Interviewer: A lone phenylalanine stands out in a glycine-rich loop of our target, the co-chaperonin GroES from Streptococcus anginosus. The binder is an antibody Fv.

The target sequence: MLKPLGDRVVLKVEEKEQKVGGFVIAGAGQDATKTAKVVAAGDGIRTLNGELVAPSVKAGDTVLVESHAGIEVKDGEEKYLVVNEANILAIVE

The starting Fv: VH: DVQLVESGGGLVQPGGSRKLSCAASGFLFDLHRMHWVRQAPEKGLEWVAYILASGSKTYYADTVKGRFTISRDNPKNTLFLQMTSLRSEDTAMYYCARAEIGVSGIWEGMNVWGAGTTVTVSS VL: DIQLTQSPASLAVSLGQRVTISCRASESVSDDGNDYMQWYQQKPGQPPKLLIYAADNLESGVPARFSGSGSGTDFSLNIHPVEEDDIAMYFCQQDLSGPLTFGGGTKLEIK

Predicted structure:
Amino acid sequence: MLKPLGDRVVLKVEEKEQKVGGFVIAGAGQDATKTAKVVAAGDGIRTLNGELVAPSVKAGDTVLVESHAGIEVKDGEEKYLVVNEANILAIVE
Amino acid sequence: DVQLVESGGGLVQPGGSRKLSCAASGFLFDLHRMHWVRQAPEKGLEWVAYILASGSKTYYADTVKGRFTISRDNPKNTLFLQMTSLRSEDTAMYYCARAEIGVSGIWEGMNVWGAGTTVTVSS
Amino acid sequence: DIQLTQSPASLAVSLGQRVTISCRASESVSDDGNDYMQWYQQKPGQPPKLLIYAADNLESGVPARFSGSGSGTDFSLNIHPVEEDDIAMYFCQQDLSGPLTFGGGTKLEIK
């Protein structure tokens, strides 16, 4: 499994709930944002004073990210998205 | 290694019931939509059902709706297919399959399959 | 339901030749610039194996001699050059609209 460094976060993009009037399976398409599950988060970034500041998200969180943010990374046949914390817009509660 | 292992097949009489299991390993099971697909002897593939990663919604082919129930136990990494009111037409190899979603949110097919378990419905 | 019609139902070709397998959908399986068509290979006694997803994307680990093309209602799987290892059934599959459906299959043999 990938271990992200610094403020990087490993995400698994979530399936969008599709309209199911005949259970149509369509992709994310034109949405400006998407949801993803946090798989792993880095240890954080050190300040100039040496303080370690951890990311605001942790494994298990569901987050909202911009649709084009981050880099696709493959681990075997699994696809993940690696983003910096700044690309995460919100935790979905 | 990513692996799916089906079990629970066998011979059953018409009208009977059977519950299939699929044990998953080597991946984060609760992040994936899962499918059952069947193949009658010497025939093509027929989609049976799928279930969302959370287990919150299920979908069925018309040929099995009302008779089959797909479910999952995410803590135990196990997918199930409860079959009832079985008919001779249900005789097939039953595969469990894992679907993948791309980072853009578009489905990328069923990229992991088990070896299958055979259900034979005969008097 | 979206029906998928594959052609030919079977064919035999010589090693090194090009094979084109056709899949026609009864309704478009394309939406918003995306094509919801997959291709699977199934060798005797084995489960299906994904070859192509979203019409023209090669699945990881699949040889480059496989390719996919098409959009809307007409799709093709191309194999060039054909090798002995390619003896199998080939199925197209759509996942735009439920129920998910497969084509009837194409049997490839080497003569």
């Amino acid at each position: 499994m990938l271990k992200p460094l610094g403020d990087r976060v490993v995400l698994k993009v979530e399936e969008k709930e599709q309209k199911v009037g005949g259970f149509v399976i369509a992709g994310a398409g034109q949405d400006a944002t998407k949801t993803a599950k946090v798989v792993a988060a880095g240890d954080g970034i050190r300040t100039l004073n040496g303080e370690l500041v951890a990311p605001s998200v942790k494994a298990g969180d569901t987050v909202l990210v911009e649709s084009h943010a981050g880099i696709e990374v493959k681990d075997g046949e699994e696809k993940y998205l690696v983003v910096n914390e700044a690309n995460i817009l919100a935790i979905v509660e | 290694d990513v692996q799916l292992v089906e079990s629970g097949g066998g011979l059953v009489q018409p009208g009977g019931s059977r519950k299939l299991s699929c044990a998953a390993s080597g991946f984060l099971f609760d992040l994936h939509r899962m499918h059952w697909v069947r193949q009658a002897p010497e025939k093509g593939l027929e989609w049976v059902a799928y279930i969302l990663a959370s287990g919150s919604k299920t979908y069925y082919a018309d040929t099995v709706k009302g008779r089959f129930t797909i479910s999952r136990d995410n803590p135990k990494n196990t997918l199930f297919l409860q079959m009832t009111s079985l008919r001779s037409e249900d005789t097939a190899m039953y595969y469990c399959a894992r679907a993948e979603i791309g980072v853009s949110g578009i489905w990328e097919g069923m990229n992991v399959w088990g070896a299958g378990t055979t259900v034979t419905v005969s008097s | 339901d979206i029906q998928l019609t594959q052609s030919p139902a079977s064919l035999a070709v010589s090693l090194g030749q090009r094979v084109t397998i056709s899949c026609r959908a009864s309704e478009s399986v394309s939406d918003d610039g995306n094509d919801y068509m997959q291709w699977y290979q199934q060798k005797p006694g084995q489960p299906p194996k994904l070859l192509i997803y979203a019409a023209d994307n090669l699945e990881s680990g699949v040889p480059a001699r496989f390719s996919g093309s098409g959009s809307g209602t007409d799709f093709s799987l191309n194999i060039h050059p054909v090798e002995e290892d390619d003896i199998a059934m080939y199925f197209c599959q759509q996942d735009l609209s439920g129920p998910l459906t497969f084509g009837g299959g194409t049997k490839l043999e080497i003569k």

How do they meet?

Designer: Every structure and binding effect here comes from calculation, not experiment. H: and L: mark the heavy and light chains, target residues have no prefix, and numbering is sequential along each chain. That phenylalanine, F23, rests against H:W47, H:Y50, H:Y59 and L:P99. CDR-H3 faces a charged patch, pairing H:R98 with E78, H:E100 with K12 and H:E108 with K79. Each mutant is built on and compared with the incumbent, the best design so far.

Interviewer: What do H:N111Y in CDR-H3 and L:L100R in CDR-L3 do?

Designer: Predicted affinity is about unchanged. The tyrosine leans on E77, which the asparagine only grazed, but H:E100 loses its salt bridge to K12, perhaps offsetting that. Neither residue at L:100 engages the target steadily.

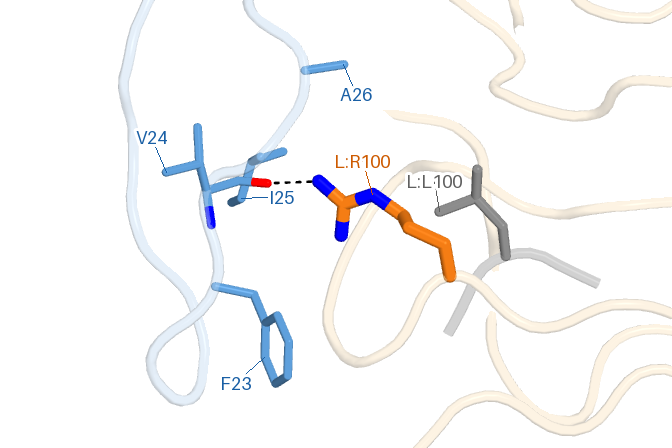
L:L100R near F23, V24, I25 and A26, with the old side chain gray, the new one orange and target residues blue. In every panel, a dashed line is a polar contact in that particular model; the text follows the consensus of the predictions, so the two can differ.

Interviewer: And H:L52R in CDR-H2 with L:G98V in CDR-L3?

Designer: This mutant is predicted to bind better and becomes the incumbent. The leucine hardly reached E15, whereas the longer, positive arginine bridges to E15 and E17. The glycine brushed F23, while the valine packs against Q18 and V20 and makes backbone hydrogen bonds with K19 and G21. The pose shifts, with H:W47 and H:Y50 leaving F23, and H:R33 and H:Y50 bonding to Q18. Either swap, or both, could be responsible.

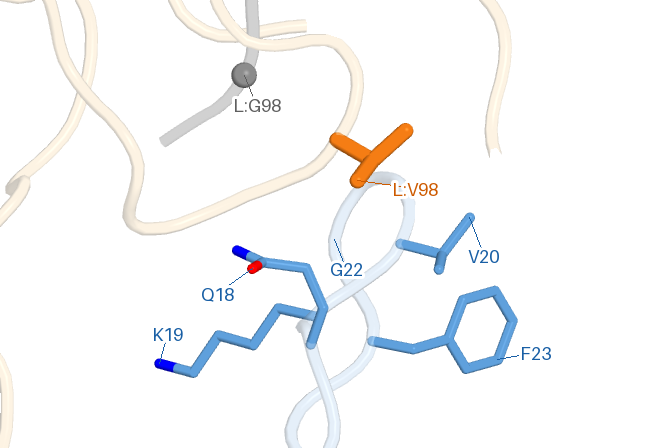
L:G98V beside Q18, K19, V20, G22 and F23.

Interviewer: How about H:Y50L in CDR-H2 and L:D32Y in CDR-L1?

Designer: Predicted binding holds level, so the incumbent stays. Leucine gives up the tyrosine's hydrogen bond and packing with Q18. L:Y32 still lies against Q30 but loses the aspartate's bond to its backbone. The contacts don't explain why these losses cost so little.

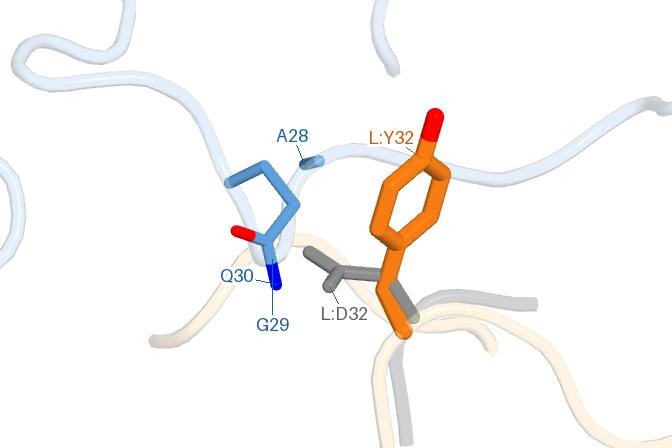
L:D32Y beside A28, G29 and Q30.

Interviewer: What about H:H32R in CDR-H1, with H:R52K and H:E100I?

Designer: Predicted affinity decreases. H:R32 turns the histidine's hydrogen bond to E78 into a salt bridge, but puts positive charge near K12. H:K52 keeps the bridge to E17 and loses the one to E15. Isoleucine cannot reproduce the glutamate's bonds to K12 and the K79 backbone. Poorer charge matching is a plausible cause.

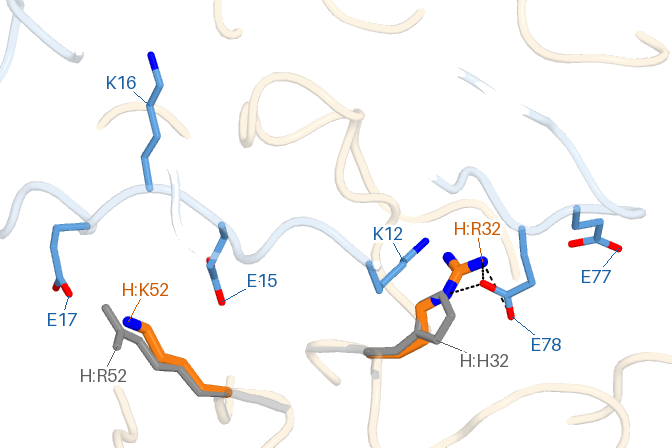
H:R52K and H:H32R with K12, E15, K16, E17, E77 and E78.

Interviewer: Take H:R33Y in CDR-H1, H:G102L in CDR-H3 and L:D31E in CDR-L1.

Designer: The combination is computed to be strongly unfavorable, and no reliable pose emerges. In the incumbent, H:R33 bonds to E15 and Q18, H:G102 skims V13, and L:D31 pairs with K19. Losing the arginine or crowding the glycine's spot could hurt, but I can't separate the effects.

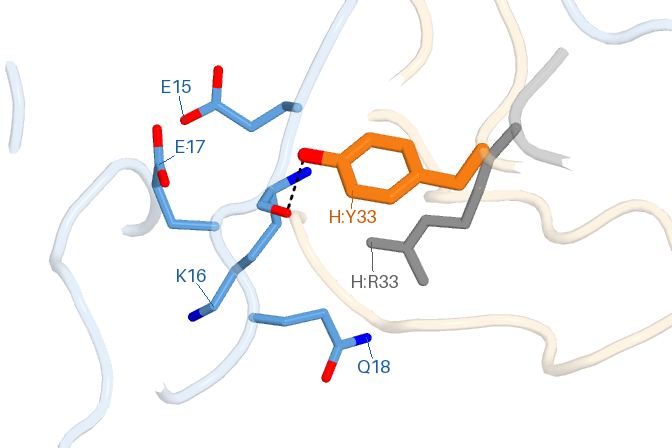
H:R33Y beside E15, K16, E17 and Q18.

Interviewer: What happens with H:L28F in CDR-H1 and L:L96Y in CDR-L3?

Designer: They leave predicted affinity much as it is. The phenylalanine settles on M1, where leucine only brushed V39, E78 and Y80. L:Y96 keeps the packing on K19, but backbone bonds from L:95 and L:96 to Q18 disappear. Gains and losses may cancel.

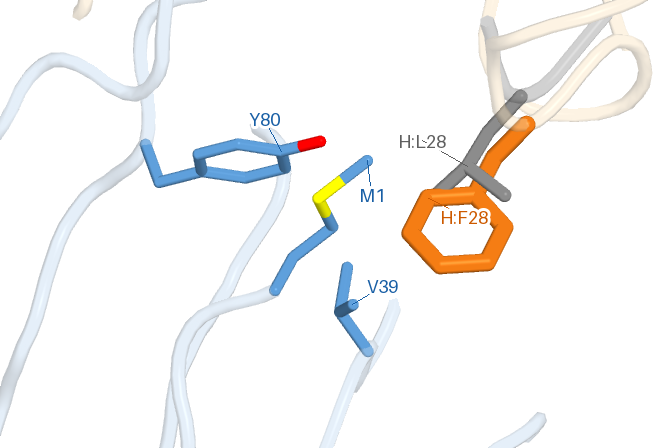
H:L28F near M1, V39 and Y80.

Interviewer: And H:R52L and L:V98G, together with H:I101L in CDR-H3?

Designer: The mutant is predicted to bind about as well as the incumbent, which stays. Restoring those two starting residues removes the arginine's salt bridges and the valine's hold on the loop, and the pose shifts. H:L101 adds V13 to the isoleucine's packing on E14 and E15, and H:V2 reaches E77. Such gains may compensate, so the earlier pair doesn't look indispensable.

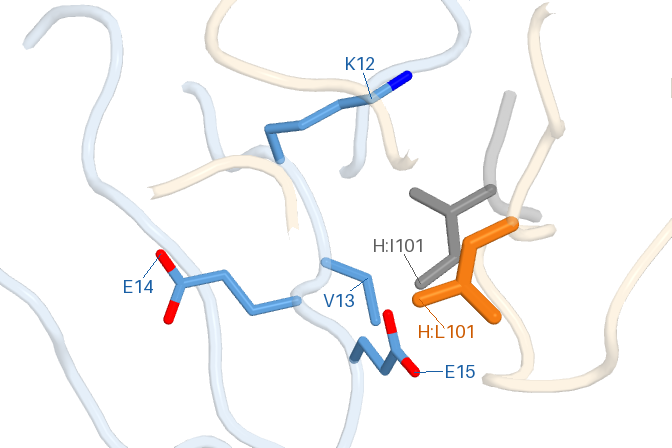
H:I101L beside K12, V13, E14 and E15.

Interviewer: What of H:Y50W, H:I101F and H:V103L?

Designer: Predicted affinity decreases sharply, and the model cannot place the antibody with confidence. All three swaps add bulk: at Q18 for H:50, at E14 and E15 for H:101, and at E72 and L81 for H:103 in CDR-H3. Crowding somewhere is a reasonable guess.

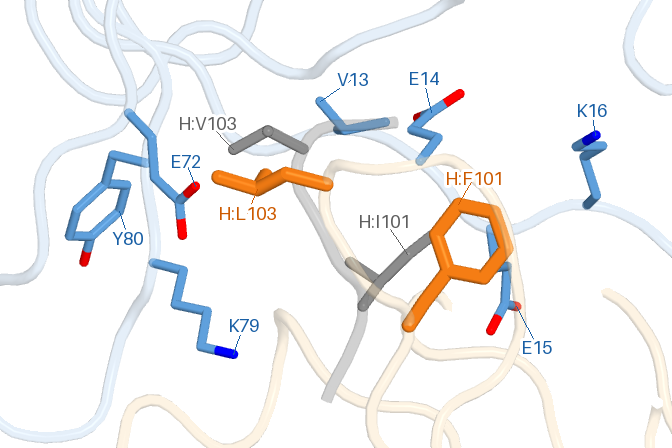
H:V103L and H:I101F with V13, E14, E15, K16, E72, K79 and Y80.

Interviewer: How does H:R52S fare with H:W107Y in CDR-H3 and L:D95R in CDR-L3?

Designer: The set is predicted to diminish binding. Serine loses the arginine's bridges to E15 and E17, and tyrosine only grazes E15, where tryptophan packed. L:R95 bridges to E15 and meets F23, but its backbone bond to Q18 goes. In the shifted pose H:R33 and H:Y50 also release Q18, and the new bridge apparently doesn't cover the losses.

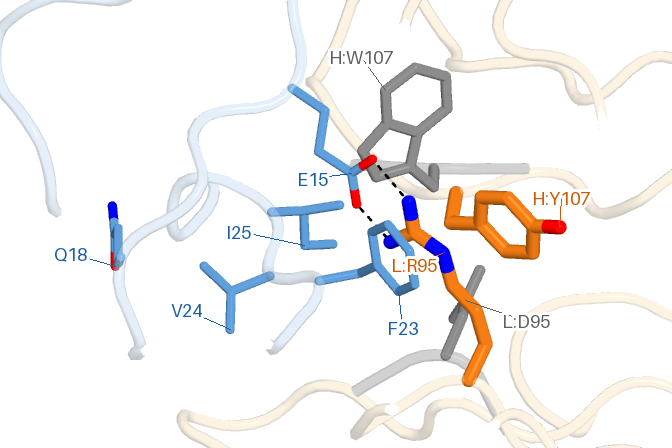
L:D95R and H:W107Y with E15, Q18, F23, V24 and I25.

Interviewer: Consider H:H32Y with H:V103L.

Designer: The computed effect is roughly neutral. Tyrosine trades the histidine's hydrogen bond to E78 for one to K12 and packs against both. Leucine, like valine, touches E72 and L81 and bonds to K34 through its backbone. That suggests the earlier collapse owed more to H:Y50W or H:I101F.

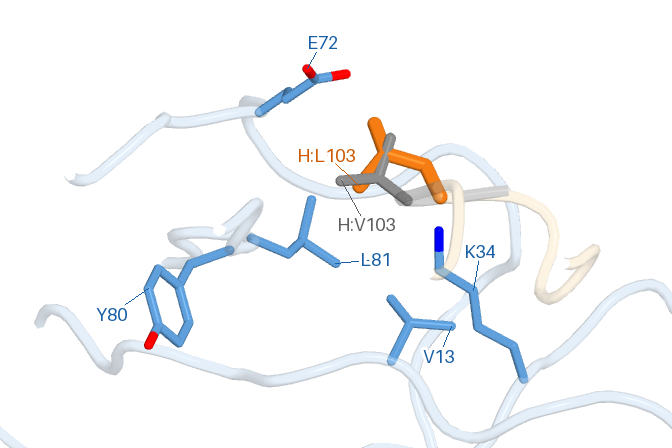
H:V103L among V13, K34, E72, Y80 and L81.

Interviewer: And H:R33N, H:R52S and H:I101W?

Designer: This one is predicted to bind far worse, with no trustworthy pose. It removes both arginines that pair with E15 and puts a large ring where isoleucine lay against E14 and E15. Lost charge pairing and crowding are both candidates.

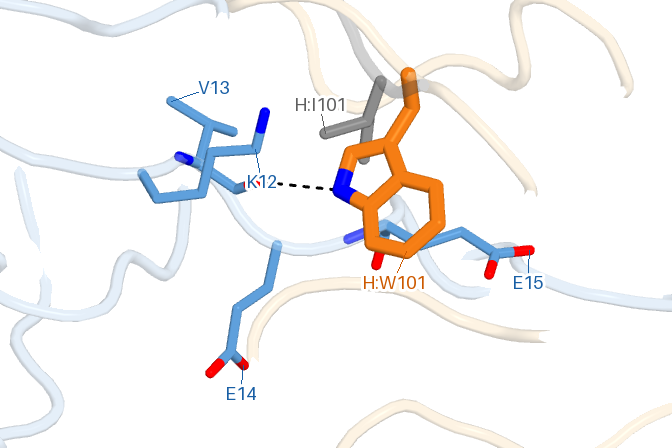
H:I101W beside K12, V13, E14 and E15.

Interviewer: What do L:D31Q and L:L96Q do?

Designer: Predicted affinity barely moves. L:Q31 gives up the aspartate's salt bridge to K19, so that bridge seems dispensable. L:Q96 keeps the leucine's packing on K19 and its bond to Q18, which uses the backbone and so needs no particular side chain.

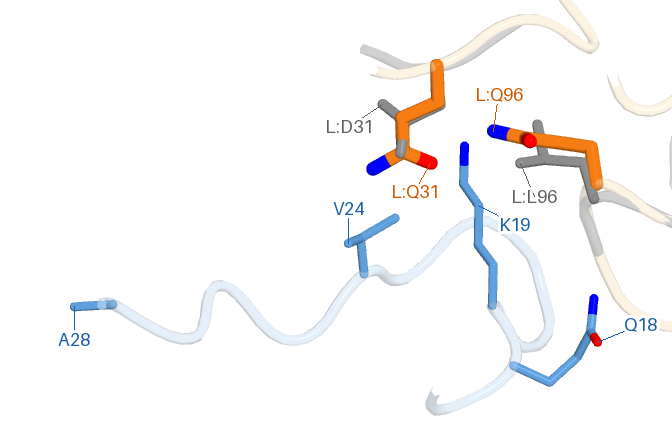
L:L96Q and L:D31Q with Q18, K19, V24 and A28.

Interviewer: How about H:I101Q and H:W107P?

Designer: Predicted affinity increases, making this the incumbent. Glutamine still packs on E15 and adds a hydrogen bond to the V13 backbone, which isoleucine's side chain cannot make. Proline abandons the tryptophan's contact with E15, while H:R52 gains a bond to that residue's backbone. The amide may suit this polar strand edge, or proline may steady CDR-H3.

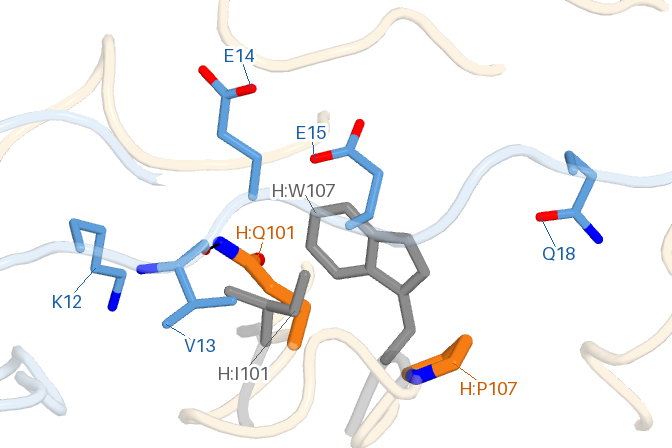
H:I101Q and H:W107P with K12, V13, E14, E15 and Q18.

Interviewer: What about H:R98Y, H:Q101F and H:E108D, all in CDR-H3?

Designer: Together they are computed to be highly unfavorable, and the pose is uncertain. Tyrosine cannot keep the arginine's salt bridge, now with E77. Phenylalanine cannot make the glutamine's bond to V13, and the shorter aspartate may fall short of K79. Every mutant with a ring at H:101 has fared this way, though always alongside other swaps.

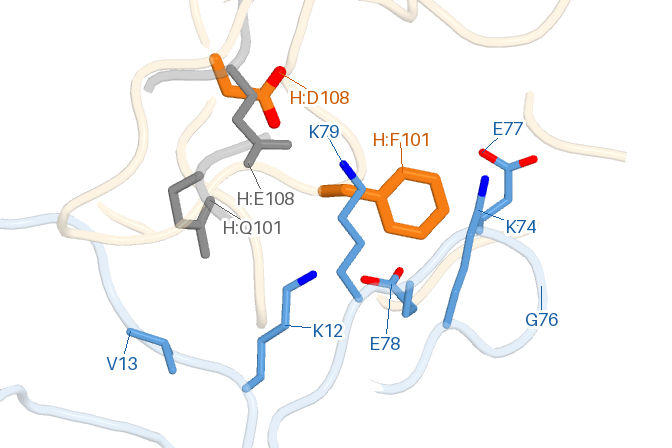
H:Q101F and H:E108D laid onto the earlier design's pose, with K12, V13, K74, G76, E77, E78 and K79.

Interviewer: Take H:H32F, with H:A99Q in CDR-H3 and L:D35N in CDR-L1.

Designer: They are predicted to boost binding, and all three enter the incumbent. Phenylalanine drops the histidine's hydrogen bond to E78 but packs against K12 and E78, plausibly along their hydrocarbon stems. H:R98 gains a bridge to E78, and H:E100 a bond to the K79 backbone. The other two positions make no steady contact before or after, yet could act indirectly. Tyrosine packed similarly in a neutral mutant, so the ring alone may not explain the gain.

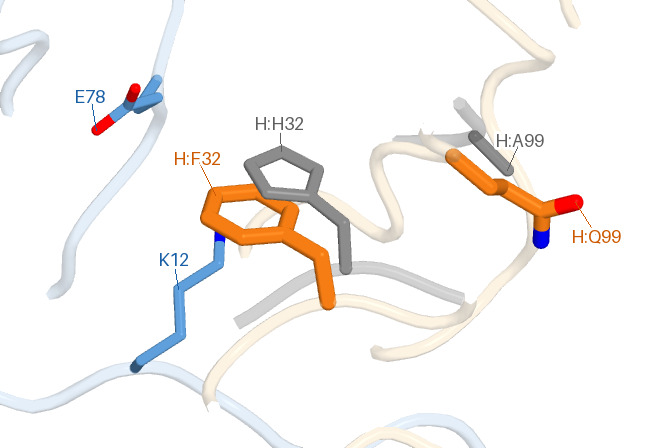
H:H32F and H:A99Q with K12 and E78.

Interviewer: And H:G102Y, H:V103D and L:L96V?

Designer: Predicted affinity decreases steeply, leaving no dependable pose. The glycine sat close to V13 and K79, perhaps with no room for a ring. Aspartate would bring negative charge to the valine's place beside E72 and L81. Branched valine might also disturb the leucine's contacts with Q18 and K19.

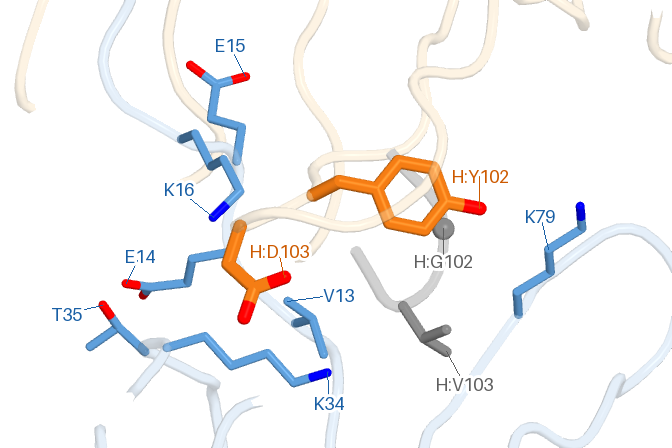
H:V103D and H:G102Y laid onto the earlier design's pose, with V13, E14, E15, K16, K34, T35 and K79.

Interviewer: What happens with H:R98K and H:E100Q?

Designer: The pair is predicted to bind worse. Lysine keeps the bridge to E78 but loses the arginine's packing. Glutamine hydrogen-bonds to K12 and E78, giving up the glutamate's salt bridge and its contacts with K79. Isoleucine at H:100 also appeared in a mutant with lower predicted affinity, so the charge probably matters.

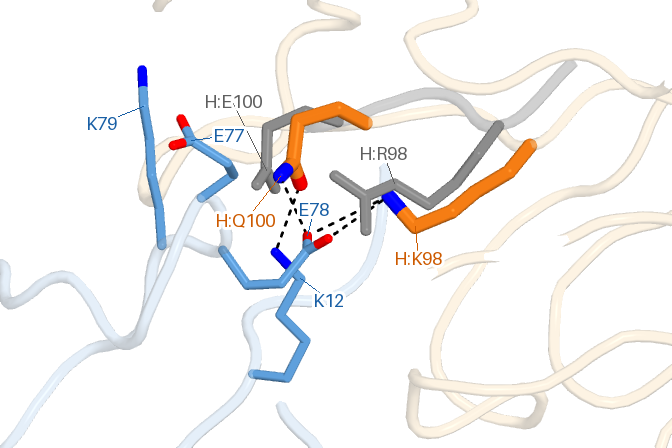
H:E100Q and H:R98K with K12, E77, E78 and K79.

Interviewer: How about H:V103R, with L:N34Y in CDR-L1?

Designer: Predicted binding is essentially the same, and the incumbent stays. Arginine keeps the valine's contacts and adds hydrogen bonds to the backbone of H68, A69 and G70, but its charge lies near K34, which may cancel the benefit. L:34 makes no steady contact either way.

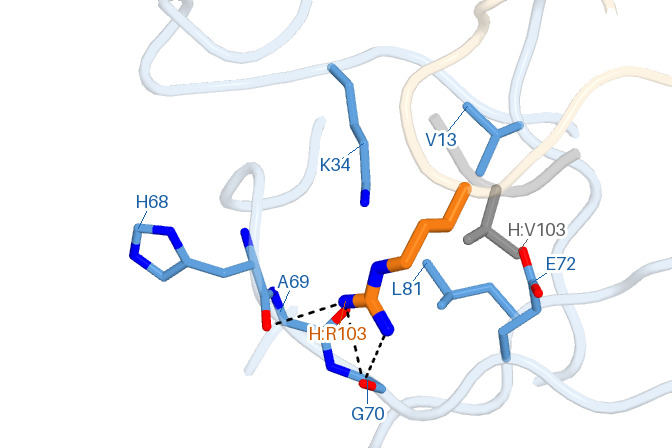
H:V103R among V13, K34, H68, A69, G70, E72 and L81.

Interviewer: Which design comes out best overall?

Designer: The one carrying H:H32F, H:L52R, H:A99Q, H:I101Q, H:W107P, L:D35N and L:G98V. It is predicted to bind far better than the start, with a confidently modelled interface.

Its sequence: VH: DVQLVESGGGLVQPGGSRKLSCAASGFLFDLFRMHWVRQAPEKGLEWVAYIRASGSKTYYADTVKGRFTISRDNPKNTLFLQMTSLRSEDTAMYYCARQEQGVSGIPEGMNVWGAGTTVTVSS VL: DIQLTQSPASLAVSLGQRVTISCRASESVSDDGNNYMQWYQQKPGQPPKLLIYAADNLESGVPARFSGSGSGTDFSLNIHPVEEDDIAMYFCQQDLSVPLTFGGGTKLEIK

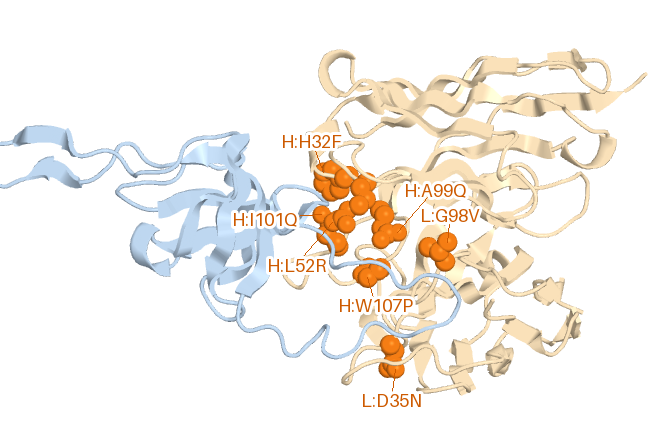
The whole final complex, target pale blue and binder pale orange, with side chains that differ from the start as orange spheres.

Interviewer: What does this target want from a binder?

Designer: The predictions favor matched charges: arginines at H:33 and H:52 for the E15 to E17 stretch, arginine at H:98 for E78, and glutamates at H:100 and H:108 for K12 and K79. They also favor backbone hydrogen bonds, with glutamine at H:101 reaching V13, and CDR-L3, carrying valine at L:98, running along Q18 to G22. Phenylalanine at H:32 suits the surface between K12 and E78, while H:103 accepts valine, leucine or arginine against E72 and L81.

Since the swaps came in groups, the warnings are inferences. The predictions argue against rings at H:101, bulk replacing H:G102, an acid at H:103, and removing the charge at H:33 or H:100.